Side-chain swaps in a minibinder against rubrerythrin

The target is rubrerythrin from Thermodesulfobacteriota.

Target sequence: MDSREIFLEAIHYEKKVRDLYFSAVEKVDDKRGKALFQTLGDDEQSHIDFLEYSLEVLQSEGVIDVTKLNTPIPAREKIEEQIQTMSAEIPEKMLGDVKRLLDAALKLEIETSNYYKKASENAEGRIKEVLEKFLEIENRHIDIVQIELDHAQKSGHWFNFMEISMEVE

Starting binder sequence: SLSPEEQIDRVFDRVFATFPPKAAVAFLAMFSEPYLKGLSPEEERALLAEYPELEEYKAEVEELKRQQQ

In silico complex, binder last:
């Protein structure tokens, strides 16, 4: 695949994950659940925006500025430091549907991460650098969604990672 | 052997794997269990008109829910 095809395929994966999160925001009638899915959906949208920017740069034979790709999602080790103190109860009536949404999200995030992993192994230079940055970010998404799914399954609680993200600019 | 609840989870897994995410979330909301904003009758009709294959999945979930009683 050439670089343009790689980024177009990445956009396809990112749009699927974004659409899941934004649809979940629309349907989940709980403030903390909406905040979780909104934050993840906004991050997927920023990925799409960056990929579209990257396609324009490639068309003009420019150099992609990887520093424009950022995420508000904290690294796993930062989450683990505060996991015990940042939970909130999921309403019992909502729990089954929340688990199904989180499980679907986890599967799509893993598919997206696997795509970036495979694409990065076959890429070089700046393109590889971009794909590896996406892979690192998508692995943070996997970690957050897995933690939320585990909390929902074991204790019926949301993990409120948004407070961590707000403290880190 | 799977419980009816586990079989329902597998039906939703197939729906999320088969249909676009927006349609799959709407299908989940059709059953509003528990506590998602449900679909209006008009929204349900529009979903099933666009994705007629979901009728079979709907019937399967309904049968499995009857078995839980």
């Amino acid at each position: 695949m050439d670089s343009r095809e790689i980024f177009l395929e990445a956009i396809h994966y990112e749009k699927k994950v974004r659409d899941l999160y934004f649809s979940a925001v629309e349907k989940v009638d709980d403030k903390r659940g909406k905040a979780l899915f909104q934050t993840l959906g906004d991050d997927e949208q920023s990925h799409i925006d960056f990929l579209e920017y990257s396609l324009e740069v490639l068309q003009s034979e420019g150099v992609i500025d990887v520093t424009k790709l950022n995420t508000p999602i904290p690294a796993r080790e930062k989450i683990e430091e505060q996991i015990q103190t940042m939970s909130a109860e999921i309403p019992e009536k909502m729990l089954g549907d929340v688990k199904r949404l989180l499980d679907a999200a986890l599967k799509l995030e893993i598919e997206t991460s696997n795509y970036y992993k495979k694409a990065s192994e076959n890429a070089e230079g700046r393109i590889k650098e971009v794909l590896e940055k996406f892979l690192e970010i998508e692995n943070r998404h996997i970690d957050i969604v897995q933690i939320e799914l585990d909390h929902a399954q074991k204790s019926g609680h949301w993990f409120n990672f948004m407070e961590i993200s707000m403290e880190v600019e | 052997s799977l419980s009816p609840e586990e079989q329902i989870d597998r039906v939703f897994d197939r729906v999320f794997a088969t249909f676009p995410p927006k349609a799959a979330v709407a299908f989940l909301a059709m059953f509003s269990e528990p506590y998602l904003k449900g679909l209006s009758p008009e929204e349900e009709r529009a979903l099933l008109a666009e994705y007629p294959e979901l009728e079979e999945y709907k019937a399967e979930v309904e049968e499995l829910k009857r078995q839980q009683q």

All structures and changes in binding described here are computed by a model that assesses predicted interfaces, and none is measured.

1. The binder swaps D9Y/K37Y give a predicted loss against the starting design, the initial baseline. There, binder D9 in helix 1 forms a salt bridge with target R100, and loop residue K37 shares a backbone hydrogen bond with target K27. With tyrosines replacing both charges, the binder cannot be placed reliably, so neither swap can be singled out.

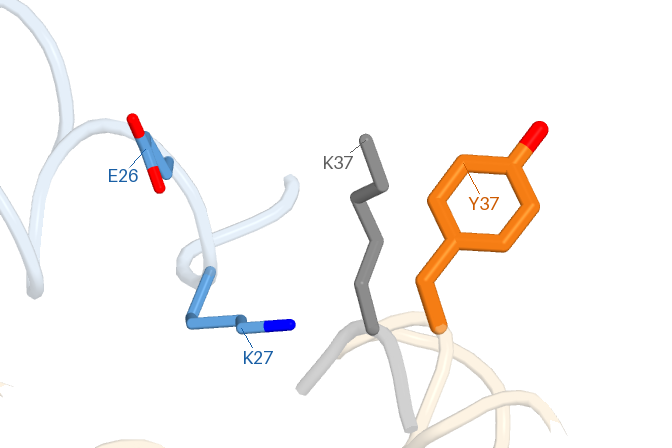
Binder swap K37Y near target E26 and K27, with the old side chain gray, the new one orange and target residues blue. Dashes in these pictures mark polar contacts in a single prediction; only those that persist from model to model count as bonds in the text.

2. E5Q/F12L/A29G is expected to hurt. In the baseline, helix 1 meets target R100 through the charge of E5 and the ring of F12, while A29 in helix 2 rests against target K27. The variant's placement is uncertain, but lost charge, reduced packing surface and a helix loosened by glycine could all contribute.

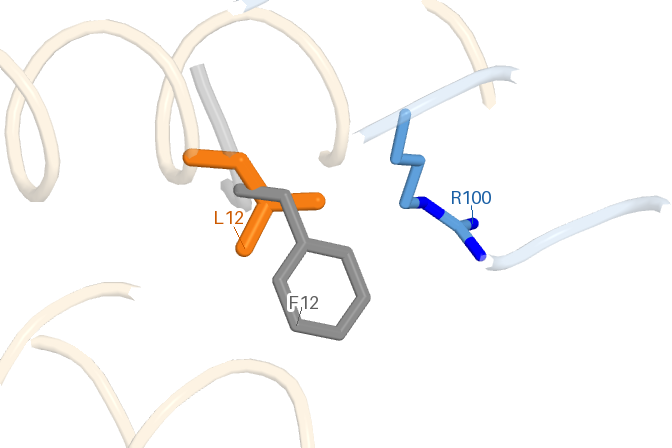
Binder swap F12L beside target R100.

3. V25L/L36V brings a predicted loss. V25 in helix 2 sits against target S23, K27 and L101, and loop residue L36 against target K27, V28 and D97. No dependable complex emerges. Since both swaps preserve hydrophobicity, side-chain size or shape is the likelier cause.

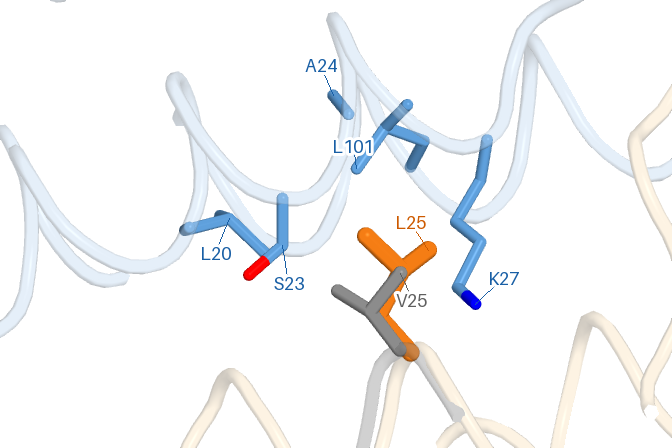
Binder swap V25L among target L20, S23, A24, K27 and L101.

4. A26E is expected to help and becomes the baseline. The alanine in helix 2 has no consistent partner, whereas the glutamate grazes target K27. A negative charge near this lysine may be favorable, although no salt bridge is modelled.

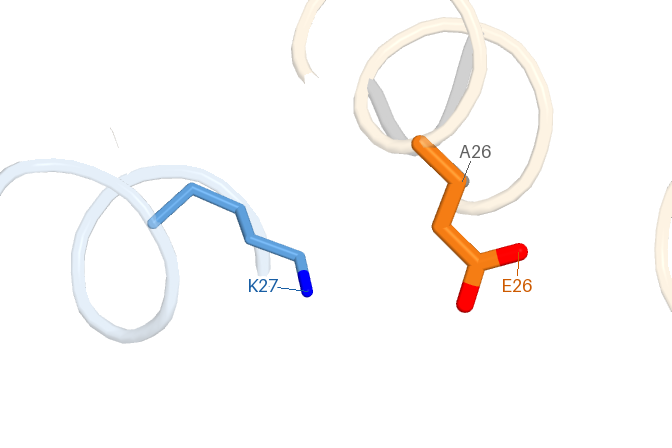
Binder swap A26E beside target K27.

5. E33S/Y35P/K37R yields a large predicted gain, and all three loop swaps are carried forward. S33 brushes target K93, where E33 had no stable contact. Y35 lay against target K93 and M94; P35 instead meets target D29, P91 and M94 and forms a backbone hydrogen bond with that aspartate. R37 keeps the backbone bond to target K27 and, despite lying near its positive charge, adds a salt bridge to the target's E26. Binder V25 loses contact with target K27. Proline may stiffen the loop while arginine anchors it, but their contributions cannot be separated.

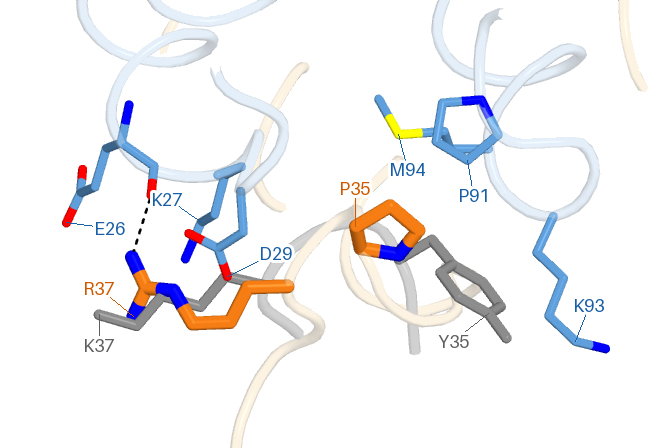
Binder swaps Y35P/K37R with target E26, K27, D29, P91, K93 and M94.

6. A large predicted loss follows from I8M/V25A. I8 in helix 1 only skims target R100, while V25 lies against target S23 and L101. Alanine may leave that patch underfilled, though the swaps come together and the variant has no reliable placement.

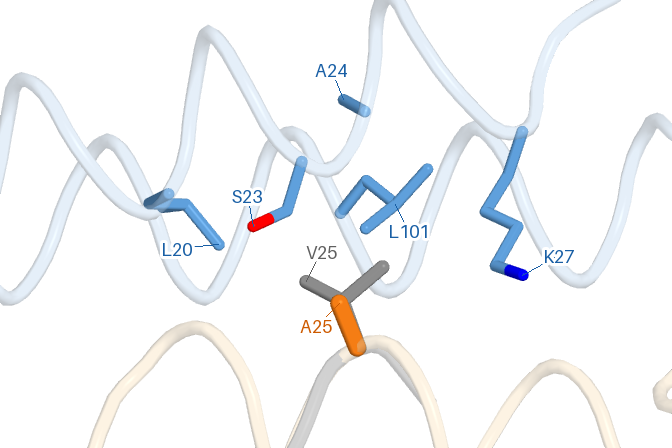
Binder swap V25A, overlaid on the baseline pose, near target S23, K27 and L101.

7. D13E/E26Q/L28V is expected to hurt considerably. In helix 1, E13 reproduces the aspartate's salt bridge to target K107 and its proximity to target D103. In helix 2, Q26 gives up the light contact with target K27, and V28 still meets target D97 but no longer R100. Although L36 gains target M94, the neutralized charge and shorter side chain plausibly cost more.

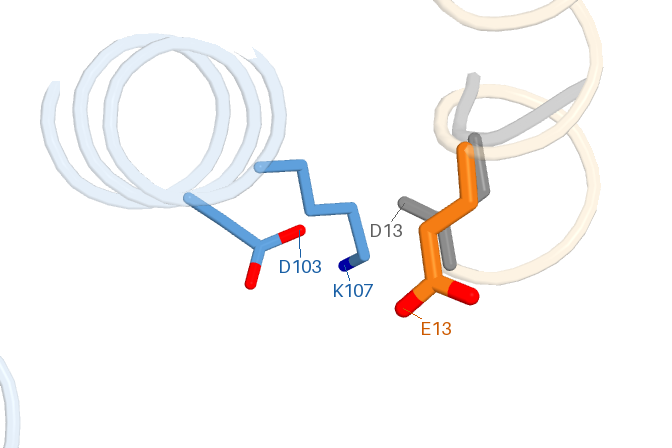
Binder swap D13E with target D103 and K107.

8. D9E/F16Y/L36R produces a large predicted loss. In the baseline, D9 pairs with target R100, F16 in helix 1 covers target L20 and A104, and L36 lies against target K27, V28 and D97. The new arrangement is unresolved, but adding a hydroxyl and a charge at two nonpolar positions may disrupt packing.

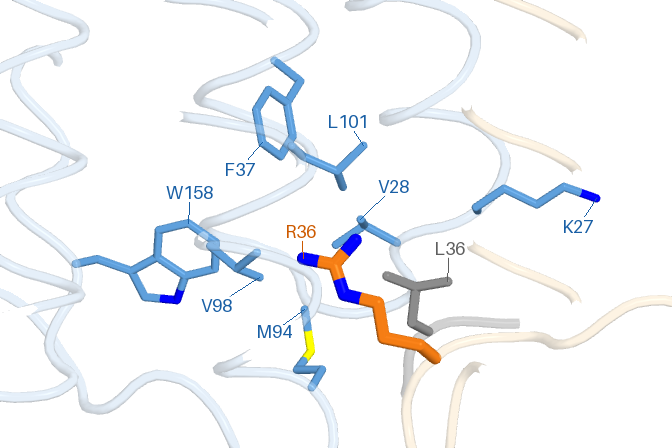
Binder swap L36R, overlaid on the baseline pose, near target K27, V28, M94, V98 and L101.

9. D9W/F12Y leaves predicted binding essentially unchanged, and the baseline stands. W9 exchanges the salt bridge to target R100 for packing along target K99, R100 and D103, while Y12 meets the same arginine as phenylalanine did. The broad indole surface may compensate for the lost charge pair.

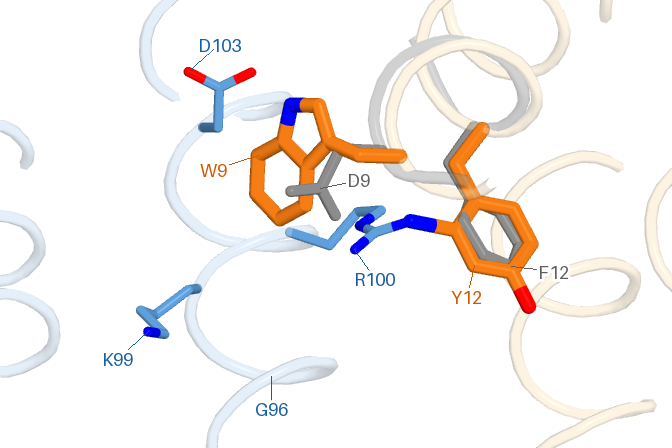
Binder swaps D9W/F12Y with target G96, K99, R100 and D103.

10. S32D alone causes a large predicted loss. The loop serine hydrogen-bonds to target D97, and aspartate replaces that bond with two negative charges in proximity. This repulsion, with P35 no longer lying against target D29, probably outweighs what is gained at target K27: a salt bridge from D32 and contact from V25.

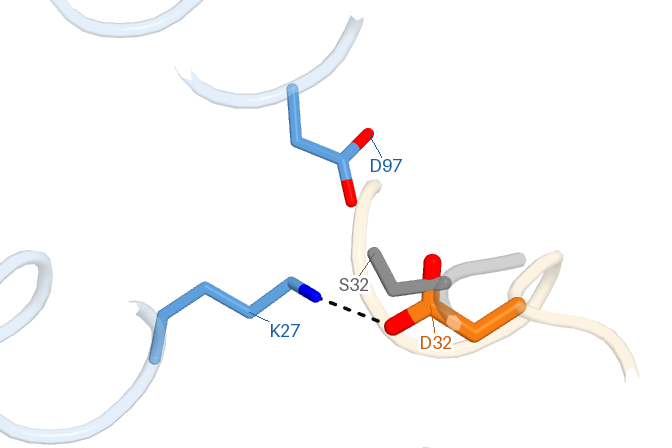
Binder swap S32D with target K27 and D97.

11. P35G/L36E is expected to hurt greatly. Glycine loses the proline's packing and backbone bond, merely grazing target K93. E36 leaves target V28, bridges to target K27 and meets target K93 and M94, bonding to the latter's backbone, but it sits near acidic target D97. V25 and S32 gain contacts with target K27, while R37 loses its salt bridge and backbone bond. The new polar contacts appear unable to replace the loop's former anchors.

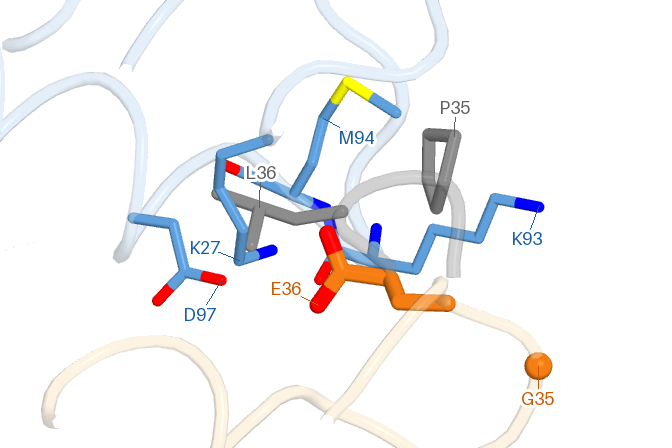
Binder swaps P35G/L36E, with the old binder overlaid on the new pose, near target K27, K93, M94 and D97.

12. For L28W, the predicted loss is large. Leucine rests against target D97 and R100; tryptophan meets target K27, D97 and L101 and bonds to the aspartate's backbone. Around it, V25 shifts from target L101 to L20, L36 gains target M94, S32 loses its hydrogen bond and P35 its packing against target D29. The bulky ring seems to make its contacts by displacing its neighbors.

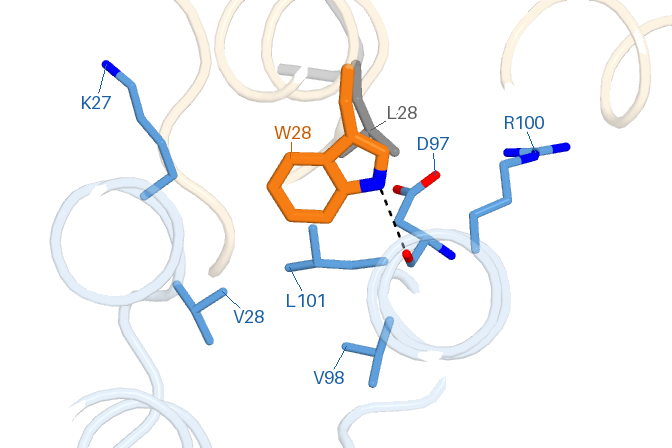
Binder swap L28W among target K27, D97, R100 and L101.

13. A29L is expected to hurt severely. Alanine lies directly against target K27, and with leucine the binder finds no convincing position. The helix probably approaches too closely here to admit a bulky side chain.

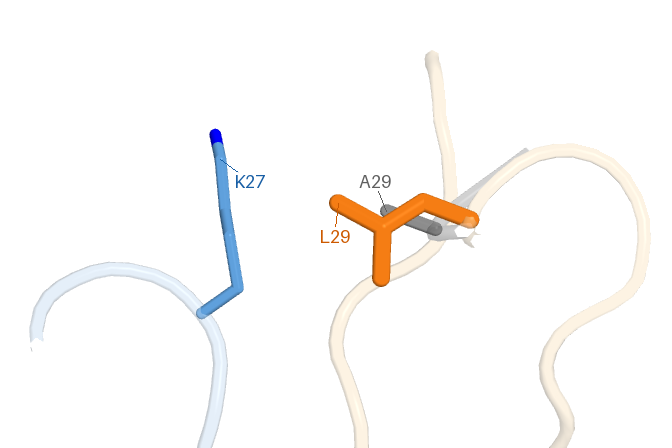
Binder swap A29L beside target K27.

14. V25L/P35Y gives a large predicted loss. It enlarges the valine facing target S23 and L101 and removes the proline that meets target D29, P91 and M94. Without a trustworthy complex the cause remains open, although V25L also accompanies the loss in variant 3.

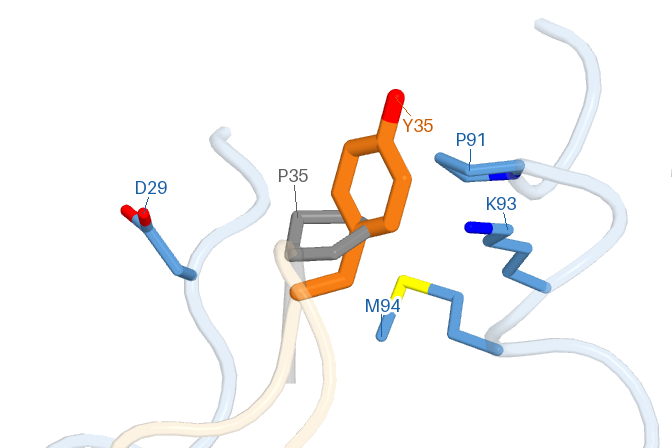
Binder swap P35Y with target D29, P91, K93 and M94.

15. L39Y is expected to hurt substantially. The loop leucine has only a glancing contact with target K27, and tyrosine has no consistent one. V25 gains that lysine, but R37 loses its salt bridge to target E26 and P35 its packing against target D29. The effect may therefore be indirect, through the loop's shape.

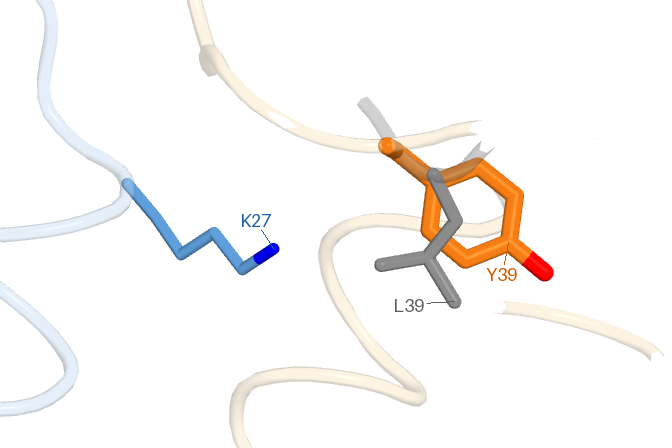
Binder swap L39Y near target K27.

16. With I8D/L28K comes a large predicted loss. Charges replace I8, which skims target R100, and L28, which lies against target D97 and R100. Although these charges look complementary to the target's, no reliable complex results, perhaps because partly burying them costs more than pairing returns.

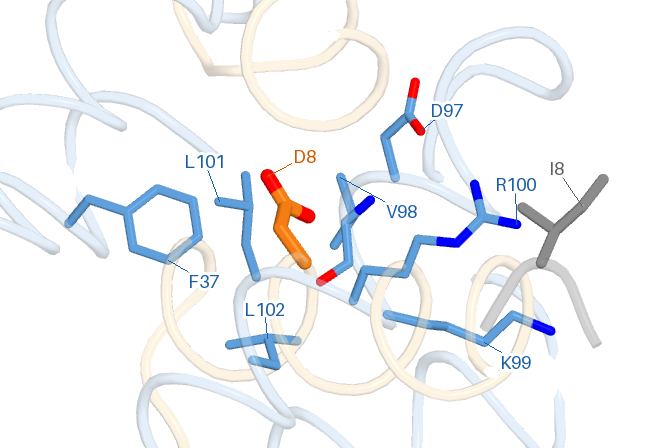
Binder swap I8D, overlaid on the baseline pose, near target D97, R100 and L101.

17. D9E/L28F/L39I is expected to hurt markedly. E9 keeps the salt bridge to target R100 and adds packing, F28 adds target L101, and L36 gains target M94. However, I39 loses the light touch on target K27, V25 leaves target L101, and P35 no longer rests against target D29. The latter two changes echo L28W, suggesting aromatic crowding without isolating it.

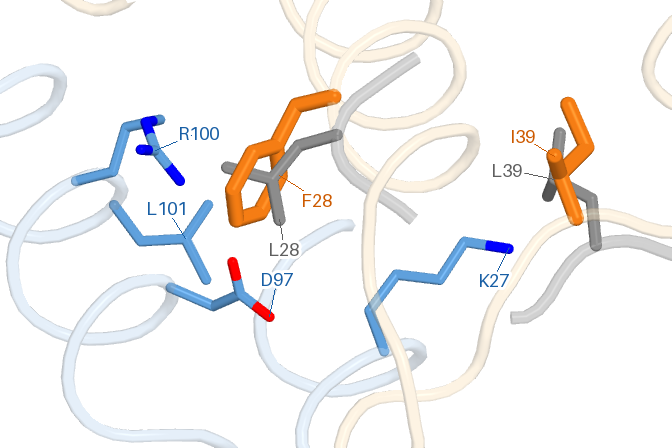
Binder swaps L28F/L39I with target K27, D97, R100 and L101.

18. D13E/L36M gives a predicted gain, and both swaps enter the baseline. E13 retains the salt bridge to target K107 and remains near target D103. M36 keeps the leucine's contacts with target K27, V28 and D97 and adds target M94, while V25 regains target K27. Flexible methionine may fit this patch better, though neither swap is tested alone.

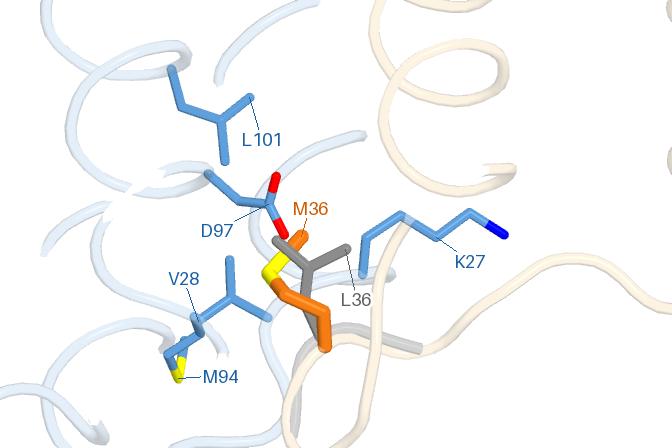
Binder swap L36M among target K27, V28, M94, D97 and L101.

19. V25F/S32Q results in a large predicted loss. In the baseline, V25 fits against target S23, K27 and L101, and S32 bonds to target D97. The variant cannot be positioned with confidence, and either larger side chain could overfill its site.

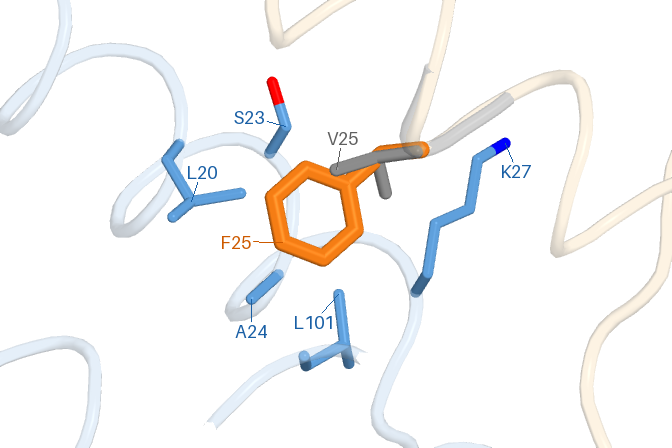
Binder swap V25F, overlaid on the baseline pose, near target S23, K27 and L101.

The best design overall is variant 18, which carries D13E/A26E/E33S/Y35P/L36M/K37R. It shows a large predicted gain over the start, and its interface is modelled with confidence.

Final binder sequence: SLSPEEQIDRVFERVFATFPPKAAVEFLAMFSSPPMRGLSPEEERALLAEYPELEEYKAEVEELKRQQQ

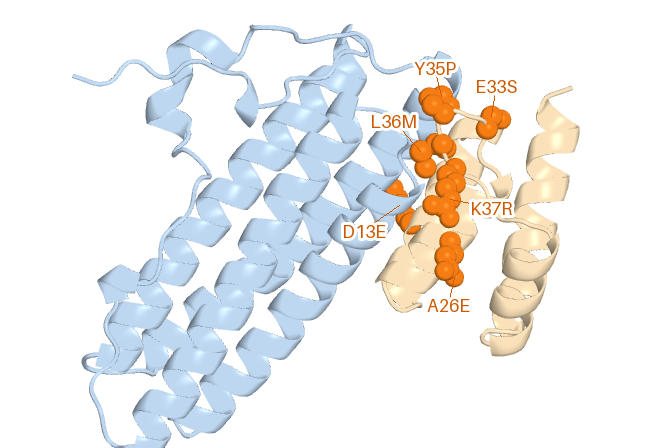
The final complex, with the target pale blue, the binder pale orange and side chains that differ from the start as orange spheres.

Against this target, the predictions favor a closely fitted nonpolar center. Binder F16 covers target L20, L101 and A104, and P21 meets target K16, D19 and L20. Along helix 2, valine at 25, leucine at 28 and alanine at 29 face the surface around target K27, D97 and L101. Every variant altering one of these three is a predicted loss, although only the enlargements L28W and A29L are isolated.

Around this center, the favored design offers acidic residues to basic ones: E5 and D9 to target R100, E13 to target K107, and binder E26 near target K27. An aromatic ring at binder position 12 also lies against target R100, and tryptophan appears tolerable at 9 alongside Y12.

In the binder's loop, the predictions favor serine at 32 bonding to target D97, and the combination of S33, P35, a flexible nonpolar M36 and R37, with backbone bonds to target D29 and K27 and a salt bridge to target E26. They argue against added bulk at binder positions 25, 28, 29 and 39, an acid at 32, and, less directly, charges at 28 or 36. A new contact is not expected to help when it dislodges the loop's existing ones.